Mutating a nanobody against the BAZ1B bromodomain

The target is the bromodomain of tyrosine-protein kinase BAZ1B from zebrafish, Danio rerio. The site is a mostly helical surface that mixes charged and hydrophobic side chains, with a short loop alongside. All structures and binding changes here come from computer prediction, not from lab measurements.

Target sequence: RKKDVELQKCEEILQKIMKFRHSWPFREPVSAEEAEDYQDVITSPMDLTTMQGKFKSSEYHSASDFIEDMKLIFSNAEEYNQPSSNVLTCMSRTEEAFVELLQKS

Starting nanobody: EVQLLESGGGLVQPGGSLRLSCAASGRTSGIILMAWFRQAPGKERELVSEILSSGGTNYADSVKGRFTISRDNSKNTLYLQMNSLKPEDTAVYYCNAFAAFNGRLEEYWGQGTLVTVSS

Numbering runs sequentially along each chain rather than following an antibody scheme. Every mutation is in the nanobody, and each variant is built on and compared with the best design so far, called the reference.

Do asparagine 58 to threonine and glycine 103 to tyrosine leave binding unchanged?

Result: No, predicted binding goes down. In CDR2, Asn58 hydrogen bonds to the backbone of target His61, which the shorter threonine only grazes. In CDR3, Tyr103 adds packing against target Glu96, Val99 and Glu100, but binder Leu52 loses target Glu6. The losses may outweigh the gain, and the starting design remains the reference.

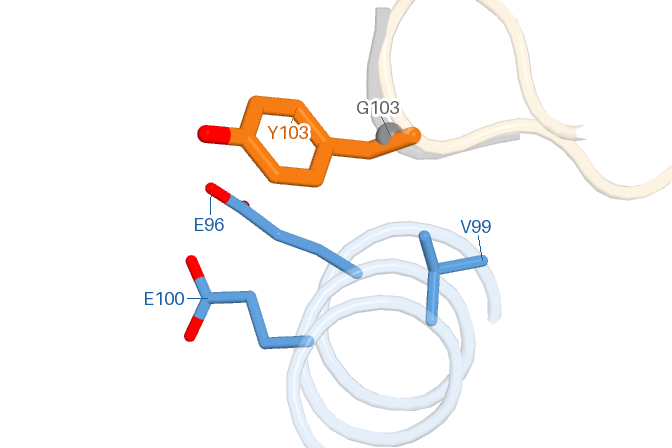
Glycine 103 to tyrosine near target Glu96, Val99 and Glu100, with the old residue gray, the new one orange and the target's residues blue. Only one of the repeated predictions is pictured each time, with dashes for its possible hydrogen bonds; a bond that most other predictions lack is treated as absent in the text.

How does alanine 100 to leucine, in CDR3, affect binding?

Result: Predicted binding is severely impaired. Both side chains rest against target Val99, and binder Ser54 and Glu106 even gain polar contacts. The contacts don't explain the drop, and alanine stays.

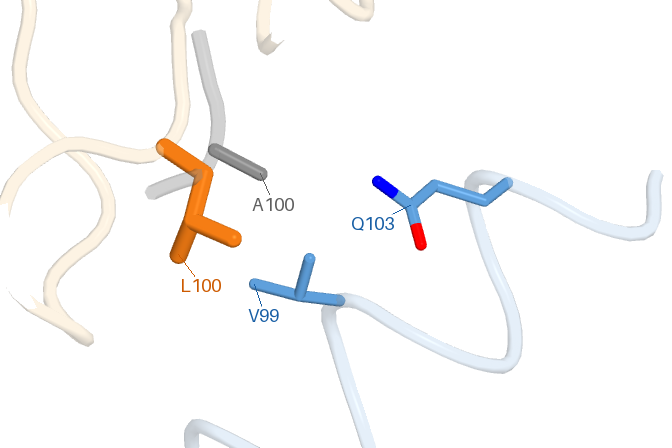
Alanine 100 to leucine, with target Val99 and Gln103.

What is the outcome of phenylalanine 98 to tyrosine, also in CDR3?

Result: No meaningful shift is predicted. The ring still lies against target Ile67 but leaves Glu68. Binder Ala100 loses target Val99, while binder Glu107 escapes its like-charge approach to Glu68. These effects may cancel, and the reference keeps phenylalanine.

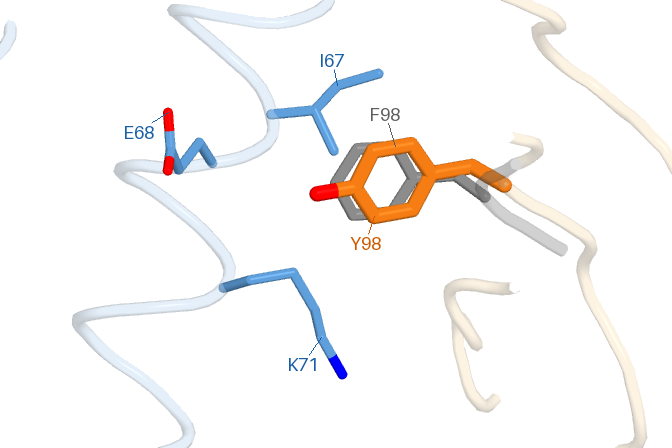
Phenylalanine 98 to tyrosine, with target Ile67, Glu68 and Lys71.

After leucine 52 to phenylalanine and glutamate 107 to glutamine, does binding go down?

Result: No, it is predicted to go up, and this variant becomes the reference. In CDR2, Phe52 keeps leucine's contact with target Glu6 and also reaches Ala63. In CDR3, Gln107 replaces a negative charge close to target Glu68 with an amide that hydrogen bonds to it. Binder Phe98 and Leu105 gain packing too. Both mutations make chemical sense, but their contributions can't be separated.

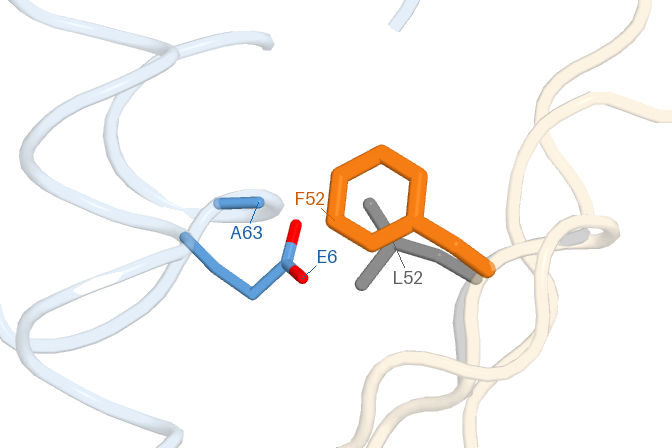
Leucine 52 to phenylalanine, with target Glu6 and Ala63.

With glutamate 50 to asparagine and glutamine 107 to arginine, does the variant match, exceed or fall short of the reference?

Result: It falls far short in the prediction, with no reliable placement on the target. Glu50, in CDR2, normally hydrogen bonds to the backbone of target Ala63 and Ser64 and to the serine's side chain. A shorter, neutral asparagine may be unable to do that, though losing the Gln107 bond to target Glu68 could also matter.

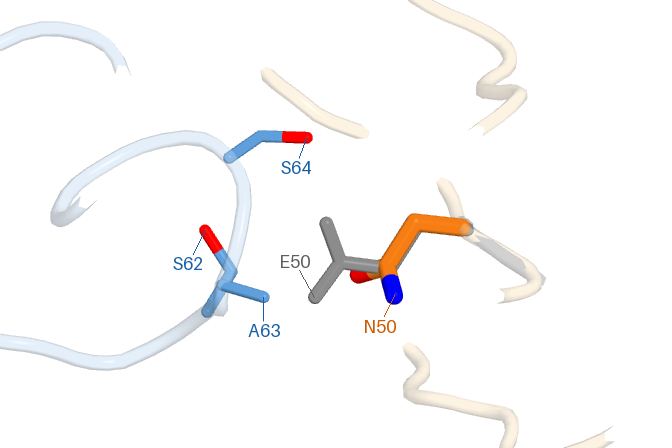
Glutamate 50 to asparagine, laid onto the reference pose beside target Ser62, Ala63 and Ser64.

Is binding the same after phenylalanine 98 to tryptophan?

Result: No, predicted binding drops sharply, and the complex becomes uncertain. Phe98 sits against target Ser64, Ile67 and Lys71. Since tyrosine was tolerated earlier, this spot probably has room for one ring but not a fused pair.

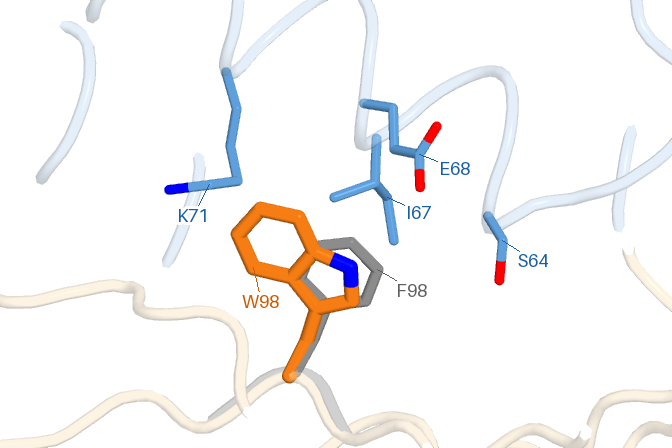
Phenylalanine 98 to tryptophan, laid onto the reference pose beside target Ser64, Ile67, Glu68 and Lys71.

How would we describe binding after threonine 57 to serine and glutamate 106 to leucine?

Result: It is heavily impaired in the model, which finds no convincing arrangement. Thr57 in CDR2 only brushes target Lys2, and Glu106 in CDR3 only brushes target Lys71. Such light contacts don't account for the loss.

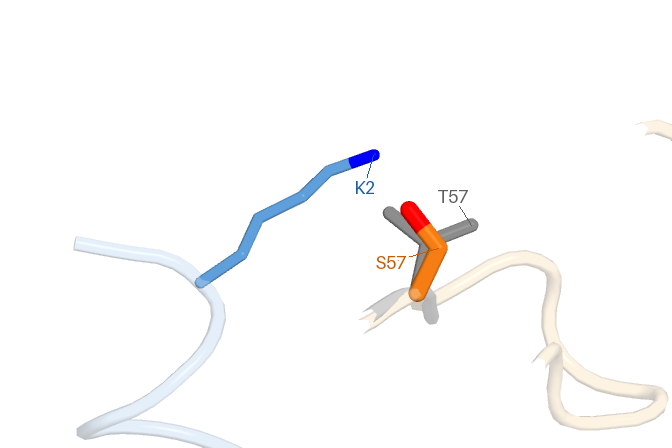
Threonine 57 to serine, laid onto the reference pose beside target Lys2.

What comes of isoleucine 32 to phenylalanine together with glutamine 107 to alanine?

Result: A large predicted reduction, with no dependable binding position. Ile32, in CDR1, nestles against target Leu102 and Gln103, where a rigid ring may fit poorly. Alanine, meanwhile, cannot make Gln107's hydrogen bond to target Glu68. Either could be responsible.

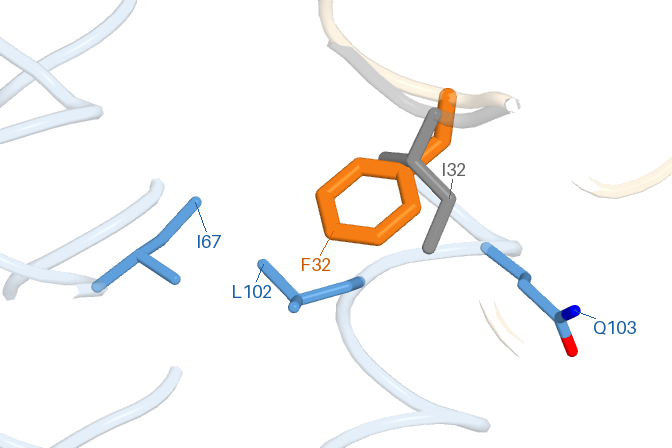
Isoleucine 32 to phenylalanine, laid onto the reference pose beside target Ile67, Leu102 and Gln103.

Does arginine 104 to glutamine, in CDR3, lower binding?

Result: Yes, predicted binding falls steeply, and the nanobody's placement is unclear. In the reference, Arg104 merely skims target Glu78, Glu95 and Val99, though it forms a salt bridge with Glu78 in the starting design. Positive charge near these glutamates may matter more than the light contact suggests.

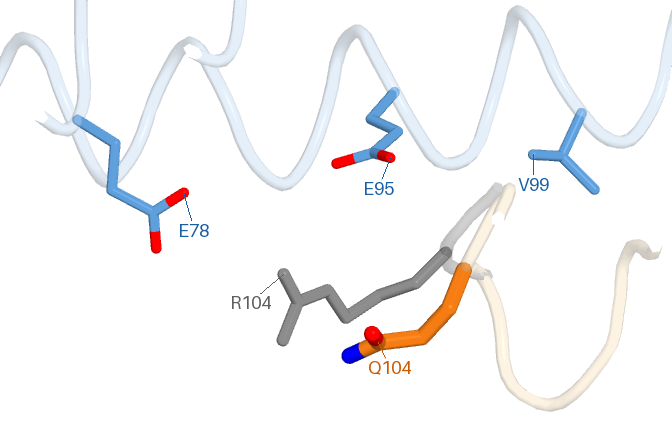
Arginine 104 to glutamine, laid onto the reference pose beside target Glu78, Glu95 and Val99.

Where do alanine 35 to valine and serine 54 to arginine put the design relative to the reference?

Result: Far below it in predicted binding, without a trustworthy complex. Ala35 in CDR1 has only marginal contact with target Ser64, as does Ser54 in CDR2 with target Ser105. Both replacements are larger and could crowd their surroundings, but the contacts don't identify a cause.

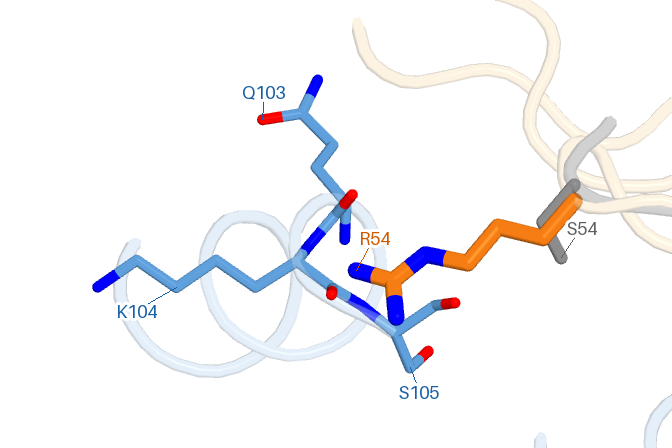
Serine 54 to arginine, laid onto the reference pose beside target Gln103, Lys104 and Ser105.

Does binding hold steady with phenylalanine 98 to glutamate and arginine 104 to asparagine?

Result: No, it is predicted to fall a long way, with no settled pose. The variant trades the ring on target Ile67 for a negative charge near target Glu68, and again removes the arginine. Losing Arg104 is already damaging alone, so the glutamate's own effect is unknown.

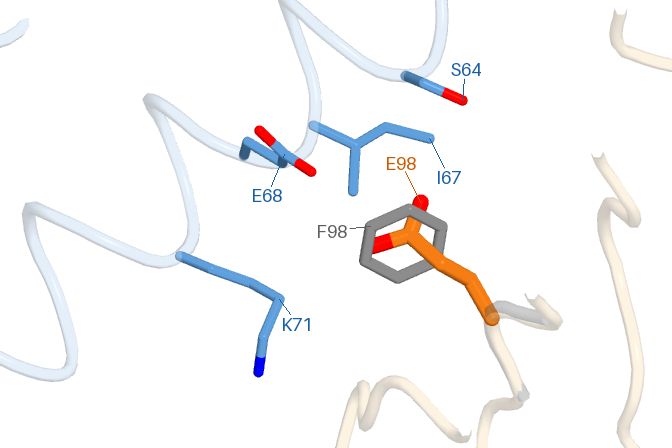
Phenylalanine 98 to glutamate, laid onto the reference pose beside target Ser64, Ile67, Glu68 and Lys71.

What happens to binding with glutamate 50 to glutamine and phenylalanine 52 to leucine?

Result: It is badly impaired in the prediction, and the docking is unreliable. Glutamine has glutamate's length but lacks its charge, so it likely accepts hydrogen bonds from target Ala63 and Ser64 less well. The starting design tolerates Leu52, which casts suspicion on position 50, though giving up the ring's contact with Ala63 may contribute.

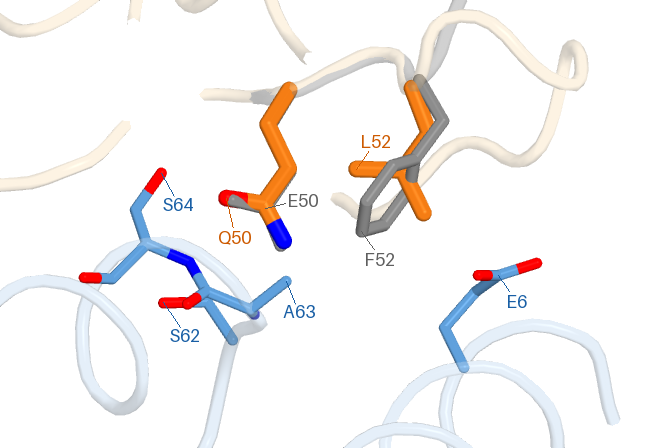
Glutamate 50 to glutamine and phenylalanine 52 to leucine, laid onto the reference pose beside target Glu6, Ser62, Ala63 and Ser64.

What is the outcome of threonine 57 to valine?

Result: Predicted binding barely moves. The similarly shaped valine stays peripheral, grazing target Glu6 instead of Lys2. Binder framework residues Phe37, Arg45 and Leu47 pick up contacts with target Ser64, Glu68 and Ser62, respectively, without evident benefit. The reference keeps threonine.

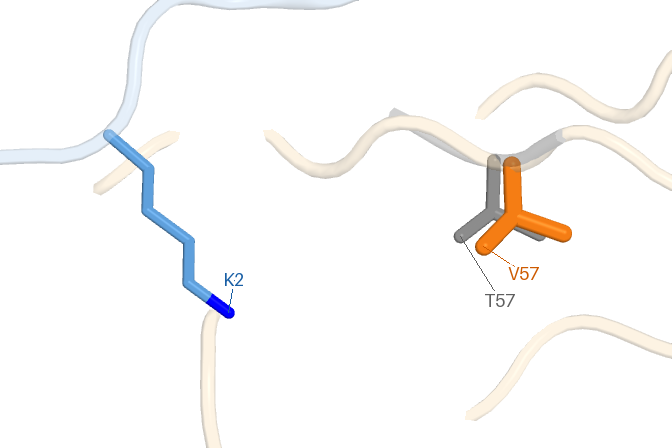
Threonine 57 to valine, with target Lys2.

Does binding decrease after phenylalanine 52 to lysine?

Result: Yes, greatly, according to the model, which cannot place the nanobody with confidence. Lysine might seem a natural partner for target Glu6, but it replaces a ring that packs against both Glu6 and Ala63. Hydrophobic surface appears more useful here than an opposite charge.

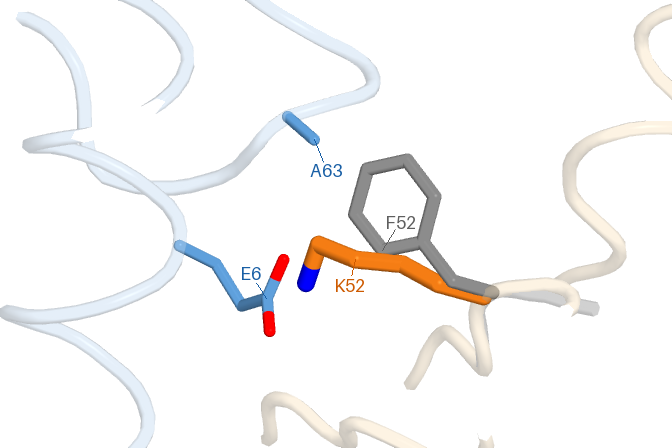
Phenylalanine 52 to lysine, laid onto the reference pose beside target Glu6 and Ala63.

Does a variant with leucine 33 to arginine and serine 54 to arginine equal, beat or trail the reference?

Result: It trails far behind in predicted binding, and its pose is uncertain. Leu33, in CDR1, lies against target Ala63 and Ser64, where a long, charged side chain may be hard to bury. Arg54 now features in two poor variants, but neither tests it alone.

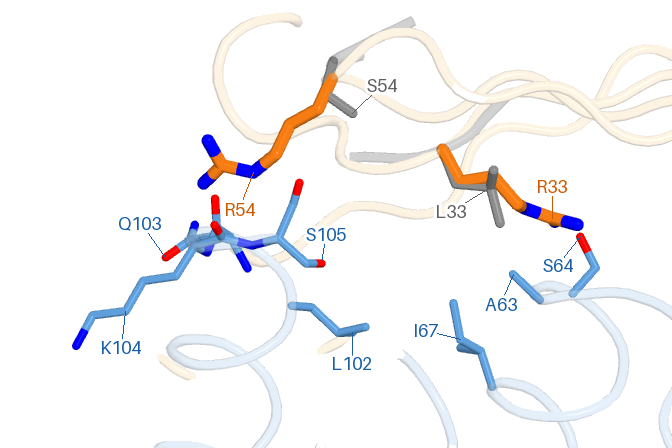
Leucine 33 and serine 54 to arginine, laid onto the reference pose beside target Ala63, Ser64, Ile67, Leu102, Gln103 and Ser105.

Does serine 54 to aspartate leave binding as it is?

Result: No, predicted binding rises, making this the new reference. Where serine skims target Ser105, aspartate sits near the like-charged target Glu6, so its own contact doesn't explain the gain. Elsewhere, binder Asp61 forms a salt bridge with target Lys3, and binder Phe37 and Leu47 meet target Ser64 and Ser62. The benefit may be indirect, though those last two contacts also appear with Val57 without helping.

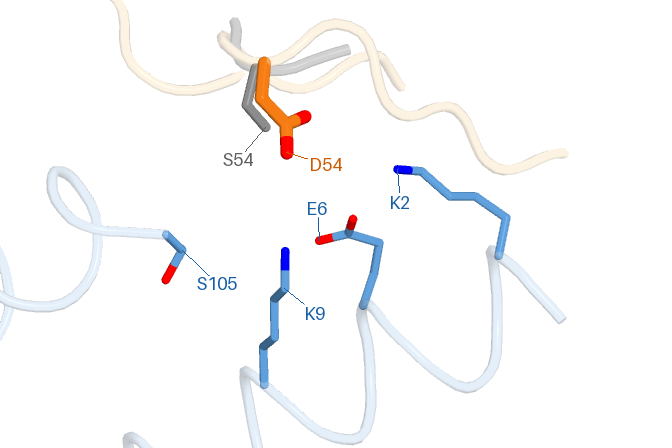
Serine 54 to aspartate, with target Lys2, Glu6, Lys9 and Ser105.

How does binding fare with phenylalanine 52 to tryptophan and glycine 56 to leucine, both in CDR2?

Result: Predicted binding improves, and both mutations are kept. Trp52 retains the packing on target Glu6 and Ala63, extends it to Lys9 and Leu102, and hydrogen bonds to Glu6, something phenylalanine's ring cannot do. Gly56 hardly reaches target Lys2, whereas Leu56 packs against Glu6, and binder Asn58 gains a hydrogen bond to that same glutamate. Together these seem to outweigh binder Glu50 approaching Glu6's charge and some lost packing by binder Leu33 and Ala100.

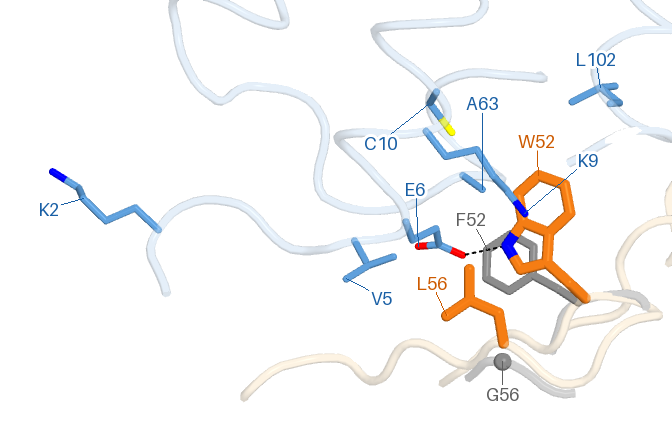
Phenylalanine 52 to tryptophan and glycine 56 to leucine, with target Lys2, Val5, Glu6, Lys9, Cys10, Ala63 and Leu102.

That variant is the best overall, with a confidently modelled interface and far better predicted binding than the start. It carries leucine 52 to tryptophan, serine 54 to aspartate, glycine 56 to leucine and glutamate 107 to glutamine.

Final nanobody: EVQLLESGGGLVQPGGSLRLSCAASGRTSGIILMAWFRQAPGKERELVSEIWSDGLTNYADSVKGRFTISRDNSKNTLYLQMNSLKPEDTAVYYCNAFAAFNGRLEQYWGQGTLVTVSS

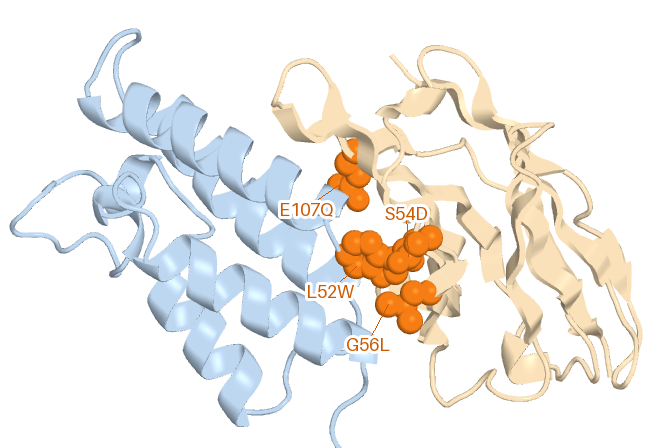
The final complex, with the target pale blue, the nanobody pale orange and side chains that differ from the start as orange spheres.

So what does this target want? In CDR2, the predictions favor glutamate at 50 to hydrogen bond with target Ala63 and Ser64, and a large aromatic at 52. Trp52, Leu56 and Asn58 together surround target Glu6 with packing and hydrogen bonds, while aspartate at 54 helps for unclear reasons. In CDR1, the aliphatic Ile32 and Leu33 cover target Leu102, Gln103 and Ala63.

In CDR3, the predictions favor a single aromatic ring at 98 against target Ile67, a small residue at 100, arginine at 104 near target Glu78, and neutral glutamine at 107 facing target Glu68. Leu105, never mutated, packs against target Phe98, Val99 and Leu102 and adds backbone hydrogen bonds.

The clearest things to avoid, each predicted to be costly on its own, are lysine at 52, tryptophan at 98, leucine at 100 and glutamine at 104. Replacing Glu50 or adding arginine at 33 or 54 also looks risky, though that evidence comes only from paired mutations.